Antibody Fv design against an RpiR family transcriptional regulator

The target is an RpiR family transcriptional regulator from Ligilactobacillus saerimneri, possibly just one domain of it. The binder is an antibody Fv.

Target sequence: MNDQNIINVIYSKLAGMRPTDQKIAQVLLEDPTRAVDFTISQLARLATVSDASVTRFCKSLALTGFHQLKIELAKAANDQTNYYQQVNADNIQKSIG

Starting Fv: VH: QVQLQQPGAELVKPGASVKLSCKASGYSFLFNIIHWVKQRPGHGLEWIGEIFVLIDLANYNEKIQKKATLTADKSSSTAFMQLSSLTSEDSAVYYCARHDVLIQRTVWGAGTTVTVSS VL: DILLTQSPAILSVSPGERVSFSCRASQSIDKFLHWYQQRTNGSPRLLIKYVNTLQSGIPSRFSGSGSGTDFTLSINSVESEDIANYYCQQRRDGPLTFGSGTKLEIK

Structure prediction before any mutation:
Amino acid sequence: MNDQNIINVIYSKLAGMRPTDQKIAQVLLEDPTRAVDFTISQLARLATVSDASVTRFCKSLALTGFHQLKIELAKAANDQTNYYQQVNADNIQKSIG
Amino acid sequence: QVQLQQPGAELVKPGASVKLSCKASGYSFLFNIIHWVKQRPGHGLEWIGEIFVLIDLANYNEKIQKKATLTADKSSSTAFMQLSSLTSEDSAVYYCARHDVLIQRTVWGAGTTVTVSS
Amino acid sequence: DILLTQSPAILSVSPGERVSFSCRASQSIDKFLHWYQQRTNGSPRLLIKYVNTLQSGIPSRFSGSGSGTDFTLSINSVESEDIANYYCQQRRDGPLTFGSGTKLEIK
Repeated sequence: MNDQNIINVIYSKLAGMRPTDQKIAQVLLEDPTRAVDFTISQLARLATVSDASVTRFCKSLALTGFHQLKIELAKAANDQTNYYQQVNADNIQKSIG
Repeated sequence: QVQLQQPGAELVKPGASVKLSCKASGYSFLFNIIHWVKQRPGHGLEWIGEIFVLIDLANYNEKIQKKATLTADKSSSTAFMQLSSLTSEDSAVYYCARHDVLIQRTVWGAGTTVTVSS
Repeated sequence: DILLTQSPAILSVSPGERVSFSCRASQSIDKFLHWYQQRTNGSPRLLIKYVNTLQSGIPSRFSGSGSGTDFTLSINSVESEDIANYYCQQRRDGPLTFGSGTKLEIK
């Protein structure tokens, strides 16, 4: 399986997404943790898109649907290791022991 | 050291416009959502809007009269808020805050005090 | 559309006392409530995310509780450096909103 964090996958594709997909992505990227508890209709309303648009967005990410997207967001929220946290931590934690 | 810098003060006349800057440093600006918040003397905090720097997409608080236009310049790592048709009600401190979407960390600027007077 | 109401507007306590700040949402925001501190002439500072997740560098005397519509920020032993305004904030639904704030004073 791909080990990439879904937040990183969404962000890497963001600039190339269709406008409807970008609307969905921005809601997720603003606070991925809140989206874990969304219904599909709540996400669609916040993004100003249809429920069907959310389903197509998920499939464009090679997910089966919204339920799988929520699972991947929950995994990403629990995995506090990502490139930018690690780079920032390395810069702060350079020390002589 | 300073991750988000704002000028301290701007004095403007009624009816004019002002462009407030918010300069980022220390880590990548592209992954930021830049929020703008207004605080009038004796009042609480009011969210104006945000801009997704990577795609230059601004969202505004639809519950308040639109006075602001948000932009970003990727090459200078600077976000801008232009306030138009200023009145005394626009005299306030304007904060920017940079939120990094990948590390989920937010840093606030020190604020710019805008004074609208004749 | 979500209104955050903070009470009381001013809390005045002696050093070392326990103090609690109340925030009420006009409709349920589940646990998507954050707390900020703003000292005089300072910018807002995030204390707590998601009701009870204490942020790095924030003293352990700060804590949060609640869910749904009723939320509480607590300081278990107030210190002079805690003199500030305290705001709750949400973005569960609608535009991002802040509460009206509660000012903490030391007697």

The site is mostly helical. At the start, the heavy chain covers target Y11, L14, Q26, L29, E30 and Y84, while the light chain meets a highly charged stretch that includes target E30, D31, R34, D37 and R45. Numbering is sequential along each chain, with no antibody scheme applied. Nothing here is measured in a lab: both the structures and the verdict on each change come from computation. Each trial is compared with the parent, the best design up to that point.

Trial 1. Light-chain R91E + R92Y is strongly disfavored by the calculation. In the parent, R91 of CDR-L3 forms a salt bridge with target E30 and a backbone hydrogen bond with target R34, while R92 only grazes the surface. The variant cannot be placed reliably, so its contacts are unknown. Putting an acid where a base paired with E30 is a plausible cause, although the two replacements are not separated.

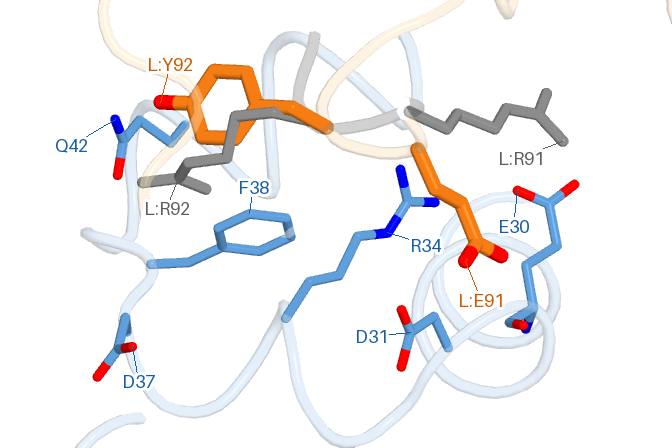
Light-chain R91E + R92Y, overlaid on the parent's pose near target E30 and R34, with old side chains gray, new ones orange and target residues blue. Here and below, any dashes link polar atoms that lie close in one sampled model; some don't hold up in repeat predictions, and the text doesn't count them.

Trial 2. The calculation disfavors heavy-chain L57F + light-chain R92K. In CDR-H2, phenylalanine rests against target Q26, which leucine only brushed. Lysine at light-chain 92 stays as loosely engaged as arginine was, near target R34, Q42 and L46. These contacts offer no clear reason for the drop.

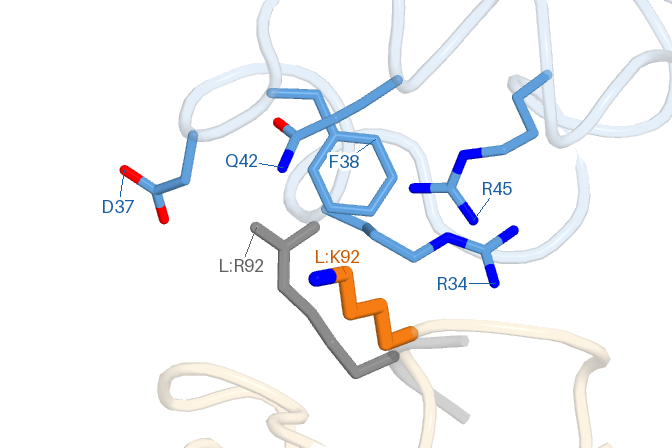
Light-chain R92K near target R34, F38, Q42 and R45.

Trial 3. Heavy-chain I55V + light-chain R92Y + P95T is favored, and becomes the parent. Heavy-chain V55 keeps target L14 and adds A15, while light-chain T95, like the proline, makes no lasting contact. Light-chain Y92 lies against target R45 and hydrogen-bonds to it, which suits a ring that can cover an arginine's flat end without repelling its charge. The Fv repositions, with light-chain D30 and F32 reaching target Q42 and light-chain D93 losing its salt bridge to R45. Credit cannot be assigned, but Y92 appearing here makes R91E the likelier problem in trial 1.

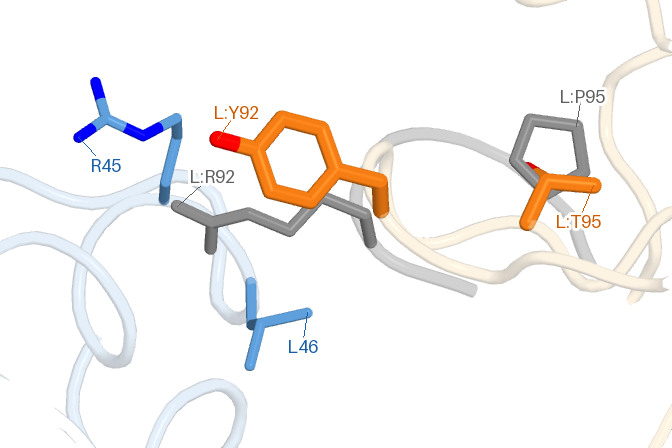
Light-chain R92Y + P95T with target R45 and L46, the old binder overlaid on the new pose.

Trial 4. Heavy-chain F31W + L54Y + light-chain F32W comes out disfavored. Heavy-chain W31 in CDR-H1 keeps target Y11 but loses I96, and Y54 in CDR-H2 keeps Y11 and adds S12. Light-chain W32 in CDR-L1 holds target F38 and L46 but gives up Q42. All three side chains grow without a broader interface to show for it, so the extra bulk may fit poorly.

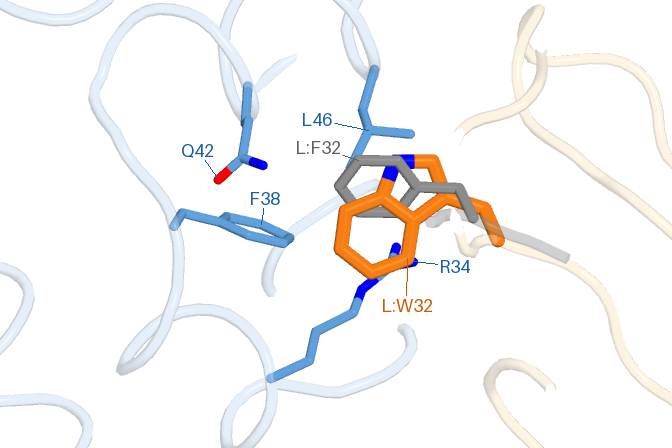
Light-chain F32W among target R34, F38, Q42 and L46.

Trial 5. With heavy-chain Y27I + L57H + light-chain Y92G, the calculation strongly disfavors the design. Heavy-chain 27 has no stable target contact either way, and H57 touches target L14 as leucine did. The conspicuous loss is at light-chain 92, where glycine has no side chain to cover or hydrogen-bond to target R45. That probably matters, and glycine may also loosen the loop.

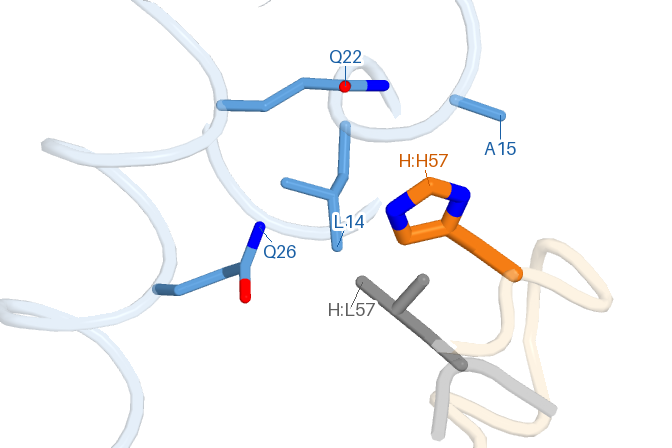
Heavy-chain L57H near target L14, A15, Q22 and Q26.

Trial 6. Heavy-chain I103V + light-chain Y50E + D93F is disfavored. The parent's light-chain Y50, in CDR-L2, hydrogen-bonds to target D31 and lies against R34 and F38. Glutamate loses all this and sets a negative charge beside D31, making it the natural suspect. The hydrogen bond from light-chain D30 to target Q42 also goes. Heavy-chain V103 gains target Y84 and light-chain F93 gains target R45, apparently without compensating.

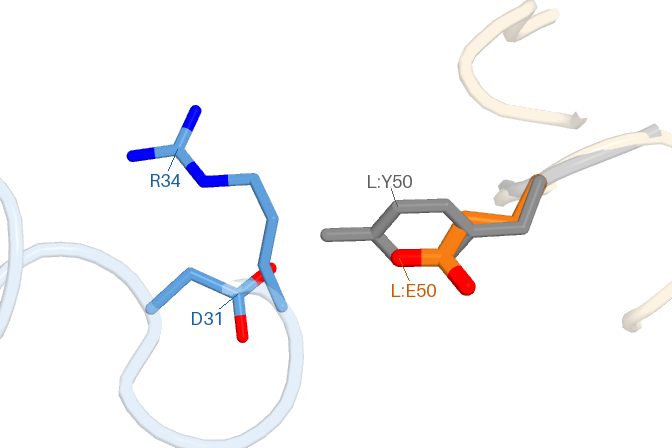
Light-chain Y50E beside target D31 and R34, the old binder overlaid on the new pose.

Trial 7. The calculation strongly disfavors heavy-chain V55M + Q104R. In the parent, V55 sits on target L14 and A15, and Q104 of CDR-H3 lies against target P32. Both replacements are longer and might crowd these spots, but the model finds no dependable placement from which to check.

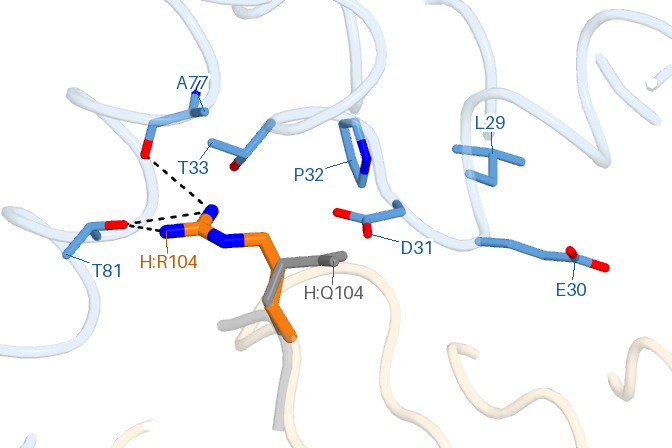
Heavy-chain Q104R near target L29, E30, D31 and P32.

Trial 8. Heavy-chain E50R + D100A leaves the calculation essentially unmoved, and the parent stays. E50 in CDR-H2 sits near a like charge, target E30, whereas arginine forms a salt bridge with E30 and a hydrogen bond with target Q26. A100 in CDR-H3 newly touches target Q86, and CDR-H1 also reaches that region. The contacts look better yet bring no net gain, perhaps because burying charged groups costs about as much as pairing them returns.

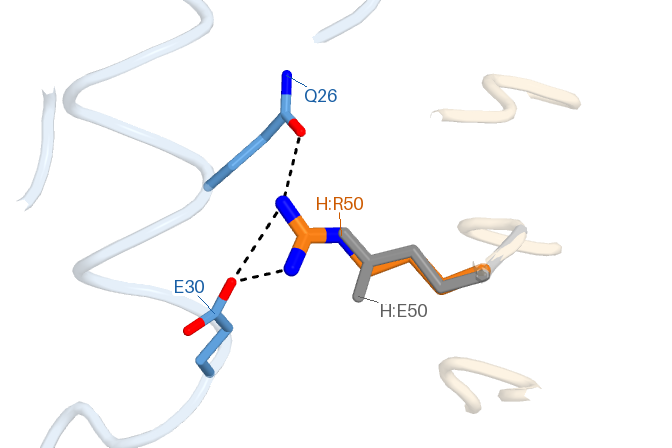
Heavy-chain E50R with target Q26 and E30.

Trial 9. Heavy-chain L102K + light-chain Q55M is favored by the calculation, and both are carried forward. In CDR-H3, leucine touched target I7, while lysine lies against target Y11, where its long hydrocarbon stem can run along the ring. As the Fv resettles, heavy-chain H99 meets target E30, and heavy-chain Q104 gains a hydrogen bond to the E30 backbone and contact with target Y84. Heavy-chain L54 leaves Y11. Light-chain 55 has no lasting contact before or after, so L102K is the more obvious contributor, though an indirect effect remains possible.

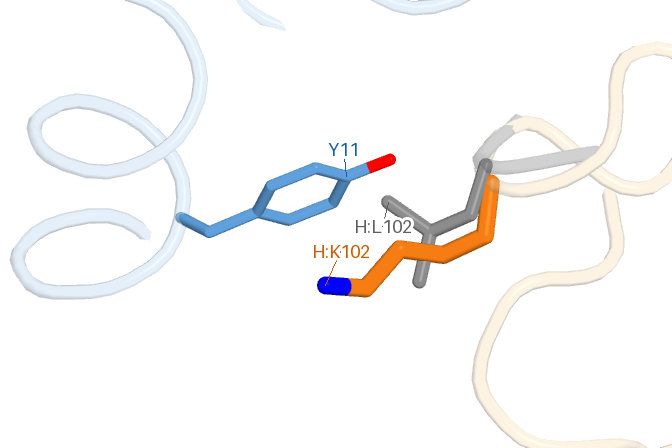
Heavy-chain L102K beside target Y11, the old binder overlaid on the new pose.

Trial 10. Heavy-chain E50H + light-chain D93A is neither favored nor disfavored, so neither is kept. Histidine removes the like charge near target E30 but loses the hydrogen bond that E50 now makes to target Q26. Heavy-chain N59 takes over that bond as the Fv moves. Light-chain A93 touches target R45 just as aspartate did, suggesting that the acid is dispensable.

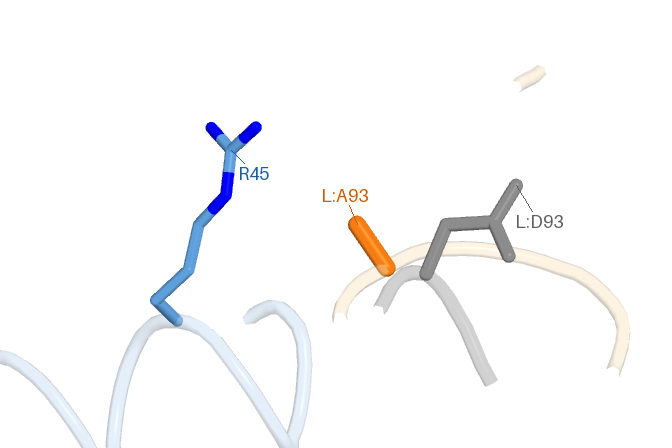
Light-chain D93A beside target R45, the old binder overlaid on the new pose.

Trial 11. Light-chain Y50F + Y92N is strongly disfavored. Lacking the hydroxyl, F50 cannot hydrogen-bond to target D31, and in the altered pose it leaves D31 and R34 for Q42. N92 still touches target R45 and adds hydrogen bonds to it, while heavy-chain F52 loses target L29. The new polar contacts evidently do not make up for changing both tyrosines.

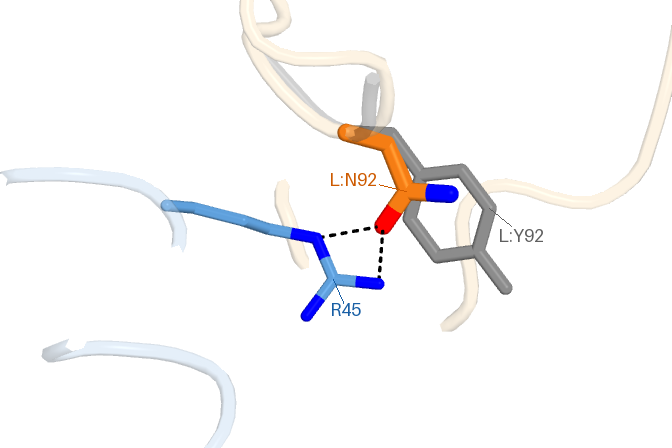
Light-chain Y92N beside target R45, the old binder overlaid on the new pose.

Trial 12. The calculation disfavors heavy-chain K102M + Q104R. Methionine keeps target Y11 and extends to Y84, V87 and N88. Arginine touches target P32, but forfeits glutamine's hydrogen bonds to the backbone of target L29 and E30, along with its Y84 contact. Since Q104R also features in trial 7, the compact amide seems the better fit, although neither trial tests it alone.

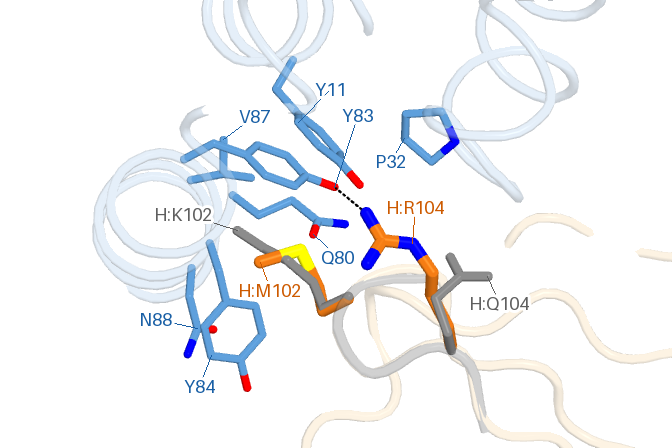
Heavy-chain K102M + Q104R near target Y11, P32 and Y84, the old binder overlaid on the new pose.

Trial 13. Heavy-chain F31R + light-chain Y92R is strongly disfavored by the calculation. The parent's rings rest on target Y11 and R45 respectively, and without them no trustworthy complex emerges. By inference, the first replacement gives up contact between aromatic rings, and the second brings a positive charge up to another.

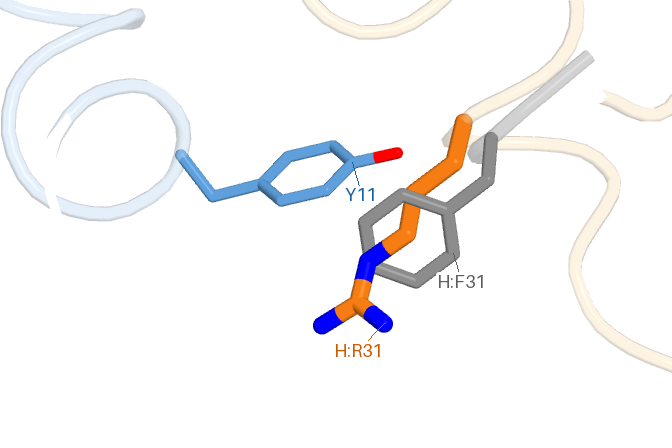
Heavy-chain F31R beside target Y11, overlaid on the parent's pose.

Trial 14. For heavy-chain K102R + light-chain Y92R, the result is strongly disfavored. Heavy-chain R102 leaves target Y11 for Y83 and a backbone hydrogen bond with Q80. Light-chain R92 ends up close to the like charge of target R45, supporting the repulsion suspected in trial 13. The Fv also moves, costing heavy-chain I33 and E50 their hold on target Q26.

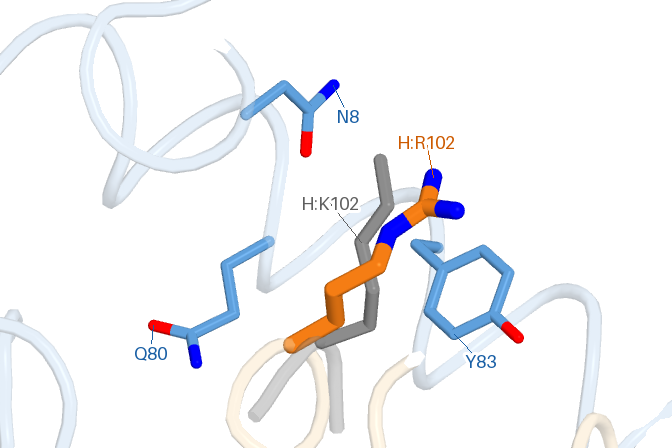
Heavy-chain K102R near target N8, Q80 and Y83, the old binder overlaid on the new pose.

Trial 15. Heavy-chain I33V + light-chain F32Y is strongly disfavored. One carbon shorter, valine in CDR-H1 loses isoleucine's contacts with target Q26 and E30. Light-chain Y32 hydrogen-bonds to target D37 and touches R34, abandoning F38 and Q42. The Fv shifts, and heavy-chain F52 loses target L14. Either small change could be responsible for unseating it.

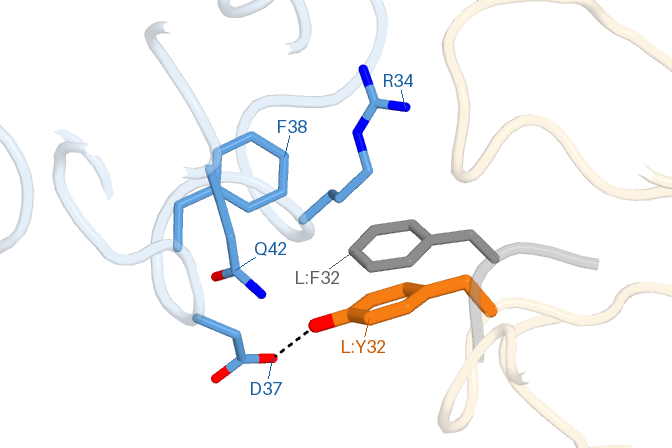
Light-chain F32Y among target R34, D37, F38 and Q42.

Trial 16. The calculation strongly disfavors heavy-chain L57F + light-chain Y50F. In the parent, heavy-chain L57 lies against target Q22 and K23, and light-chain Y50 hydrogen-bonds to target D31. The variant's placement is too uncertain to interpret. Each replacement has already appeared in a disfavored pair, so the larger side chain and the missing hydroxyl both remain suspects.

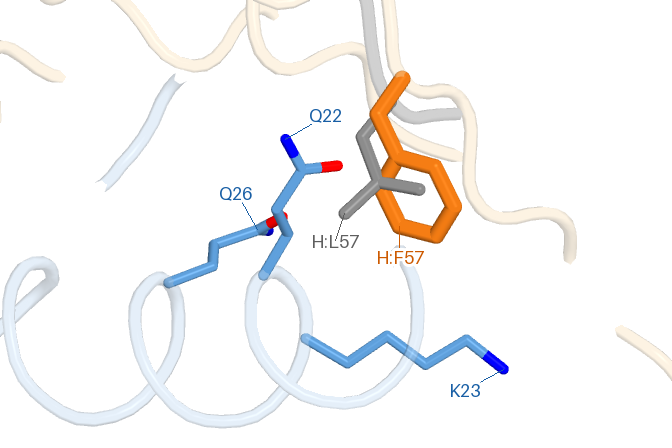
Heavy-chain L57F near target Q22, K23 and Q26, overlaid on the parent's pose.

Trial 17. Heavy-chain F31Y + L54I is favored, and both are kept. Y31 preserves the ring contact with target Y11. Isoleucine settles against target L14, which leucine only skimmed, so its earlier branch point may suit this nonpolar patch. Across the interface, light-chain T53 gains a hydrogen bond to target R34, and light-chain Y92 a backbone hydrogen bond with target R45. The two replacements' shares of the gain are unresolved.

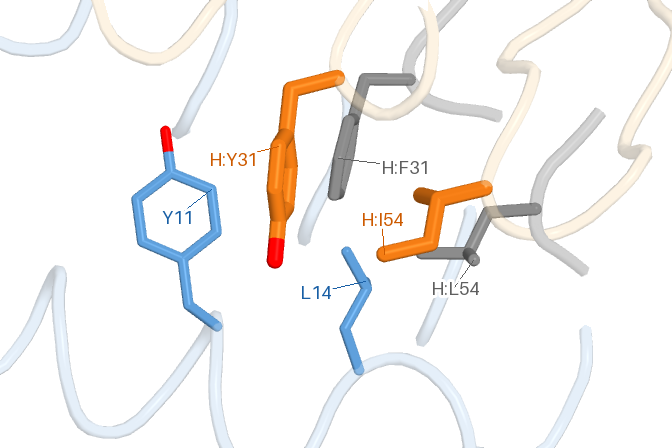
Heavy-chain F31Y + L54I with target Y11 and L14.

The best design overall is that of trial 17, which the calculation strongly favors over the start and models with a confident interface. It carries heavy-chain F31Y + L54I + I55V + L102K and light-chain Q55M + R92Y + P95T.

Final Fv: VH: QVQLQQPGAELVKPGASVKLSCKASGYSFLYNIIHWVKQRPGHGLEWIGEIFVIVDLANYNEKIQKKATLTADKSSSTAFMQLSSLTSEDSAVYYCARHDVKIQRTVWGAGTTVTVSS VL: DILLTQSPAILSVSPGERVSFSCRASQSIDKFLHWYQQRTNGSPRLLIKYVNTLMSGIPSRFSGSGSGTDFTLSINSVESEDIANYYCQQRYDGTLTFGSGTKLEIK

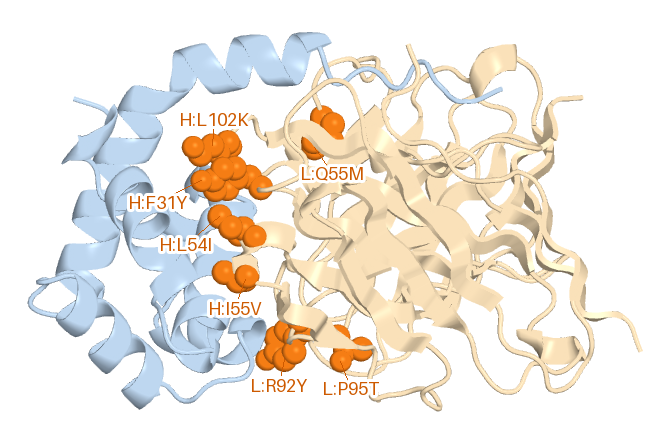
The whole final complex, with the target pale blue, the binder pale orange and side chains that differ from the start as orange spheres.

So what does this target want? Every trial combines replacements, so individual preferences are inferences. On the heavy chain, the predictions favor surrounding target Y11 with a single ring at 31, valine at 101 and lysine at 102. They favor covering target L14 with F52 and compact, branched side chains at 54 and 55. Isoleucine at 33 reaches target Q26 and E30, leucine at 57 lies along Q22 and K23, and H99 and Q104 hydrogen-bond to the target backbone at L29 and E30.

On the light chain, the predictions favor aromatics: phenylalanine at 32 against target F38 and Q42, tyrosine at 50 against R34, and tyrosine at 92 against R45. In the final model, target D31 pairs with light-chain framework K49 instead of hydrogen-bonding to Y50. Heavy-chain 50 and light-chain 93 appear to tolerate some change.

The predictions argue against acids at light-chain 50 or 91, against losing the ring at light-chain 92, especially to arginine, and against bulkier side chains at heavy-chain 54, 55, 57 or 104. They favor a close fit over extra salt bridges or hydrogen bonds, which by themselves do not guarantee a better predicted interface.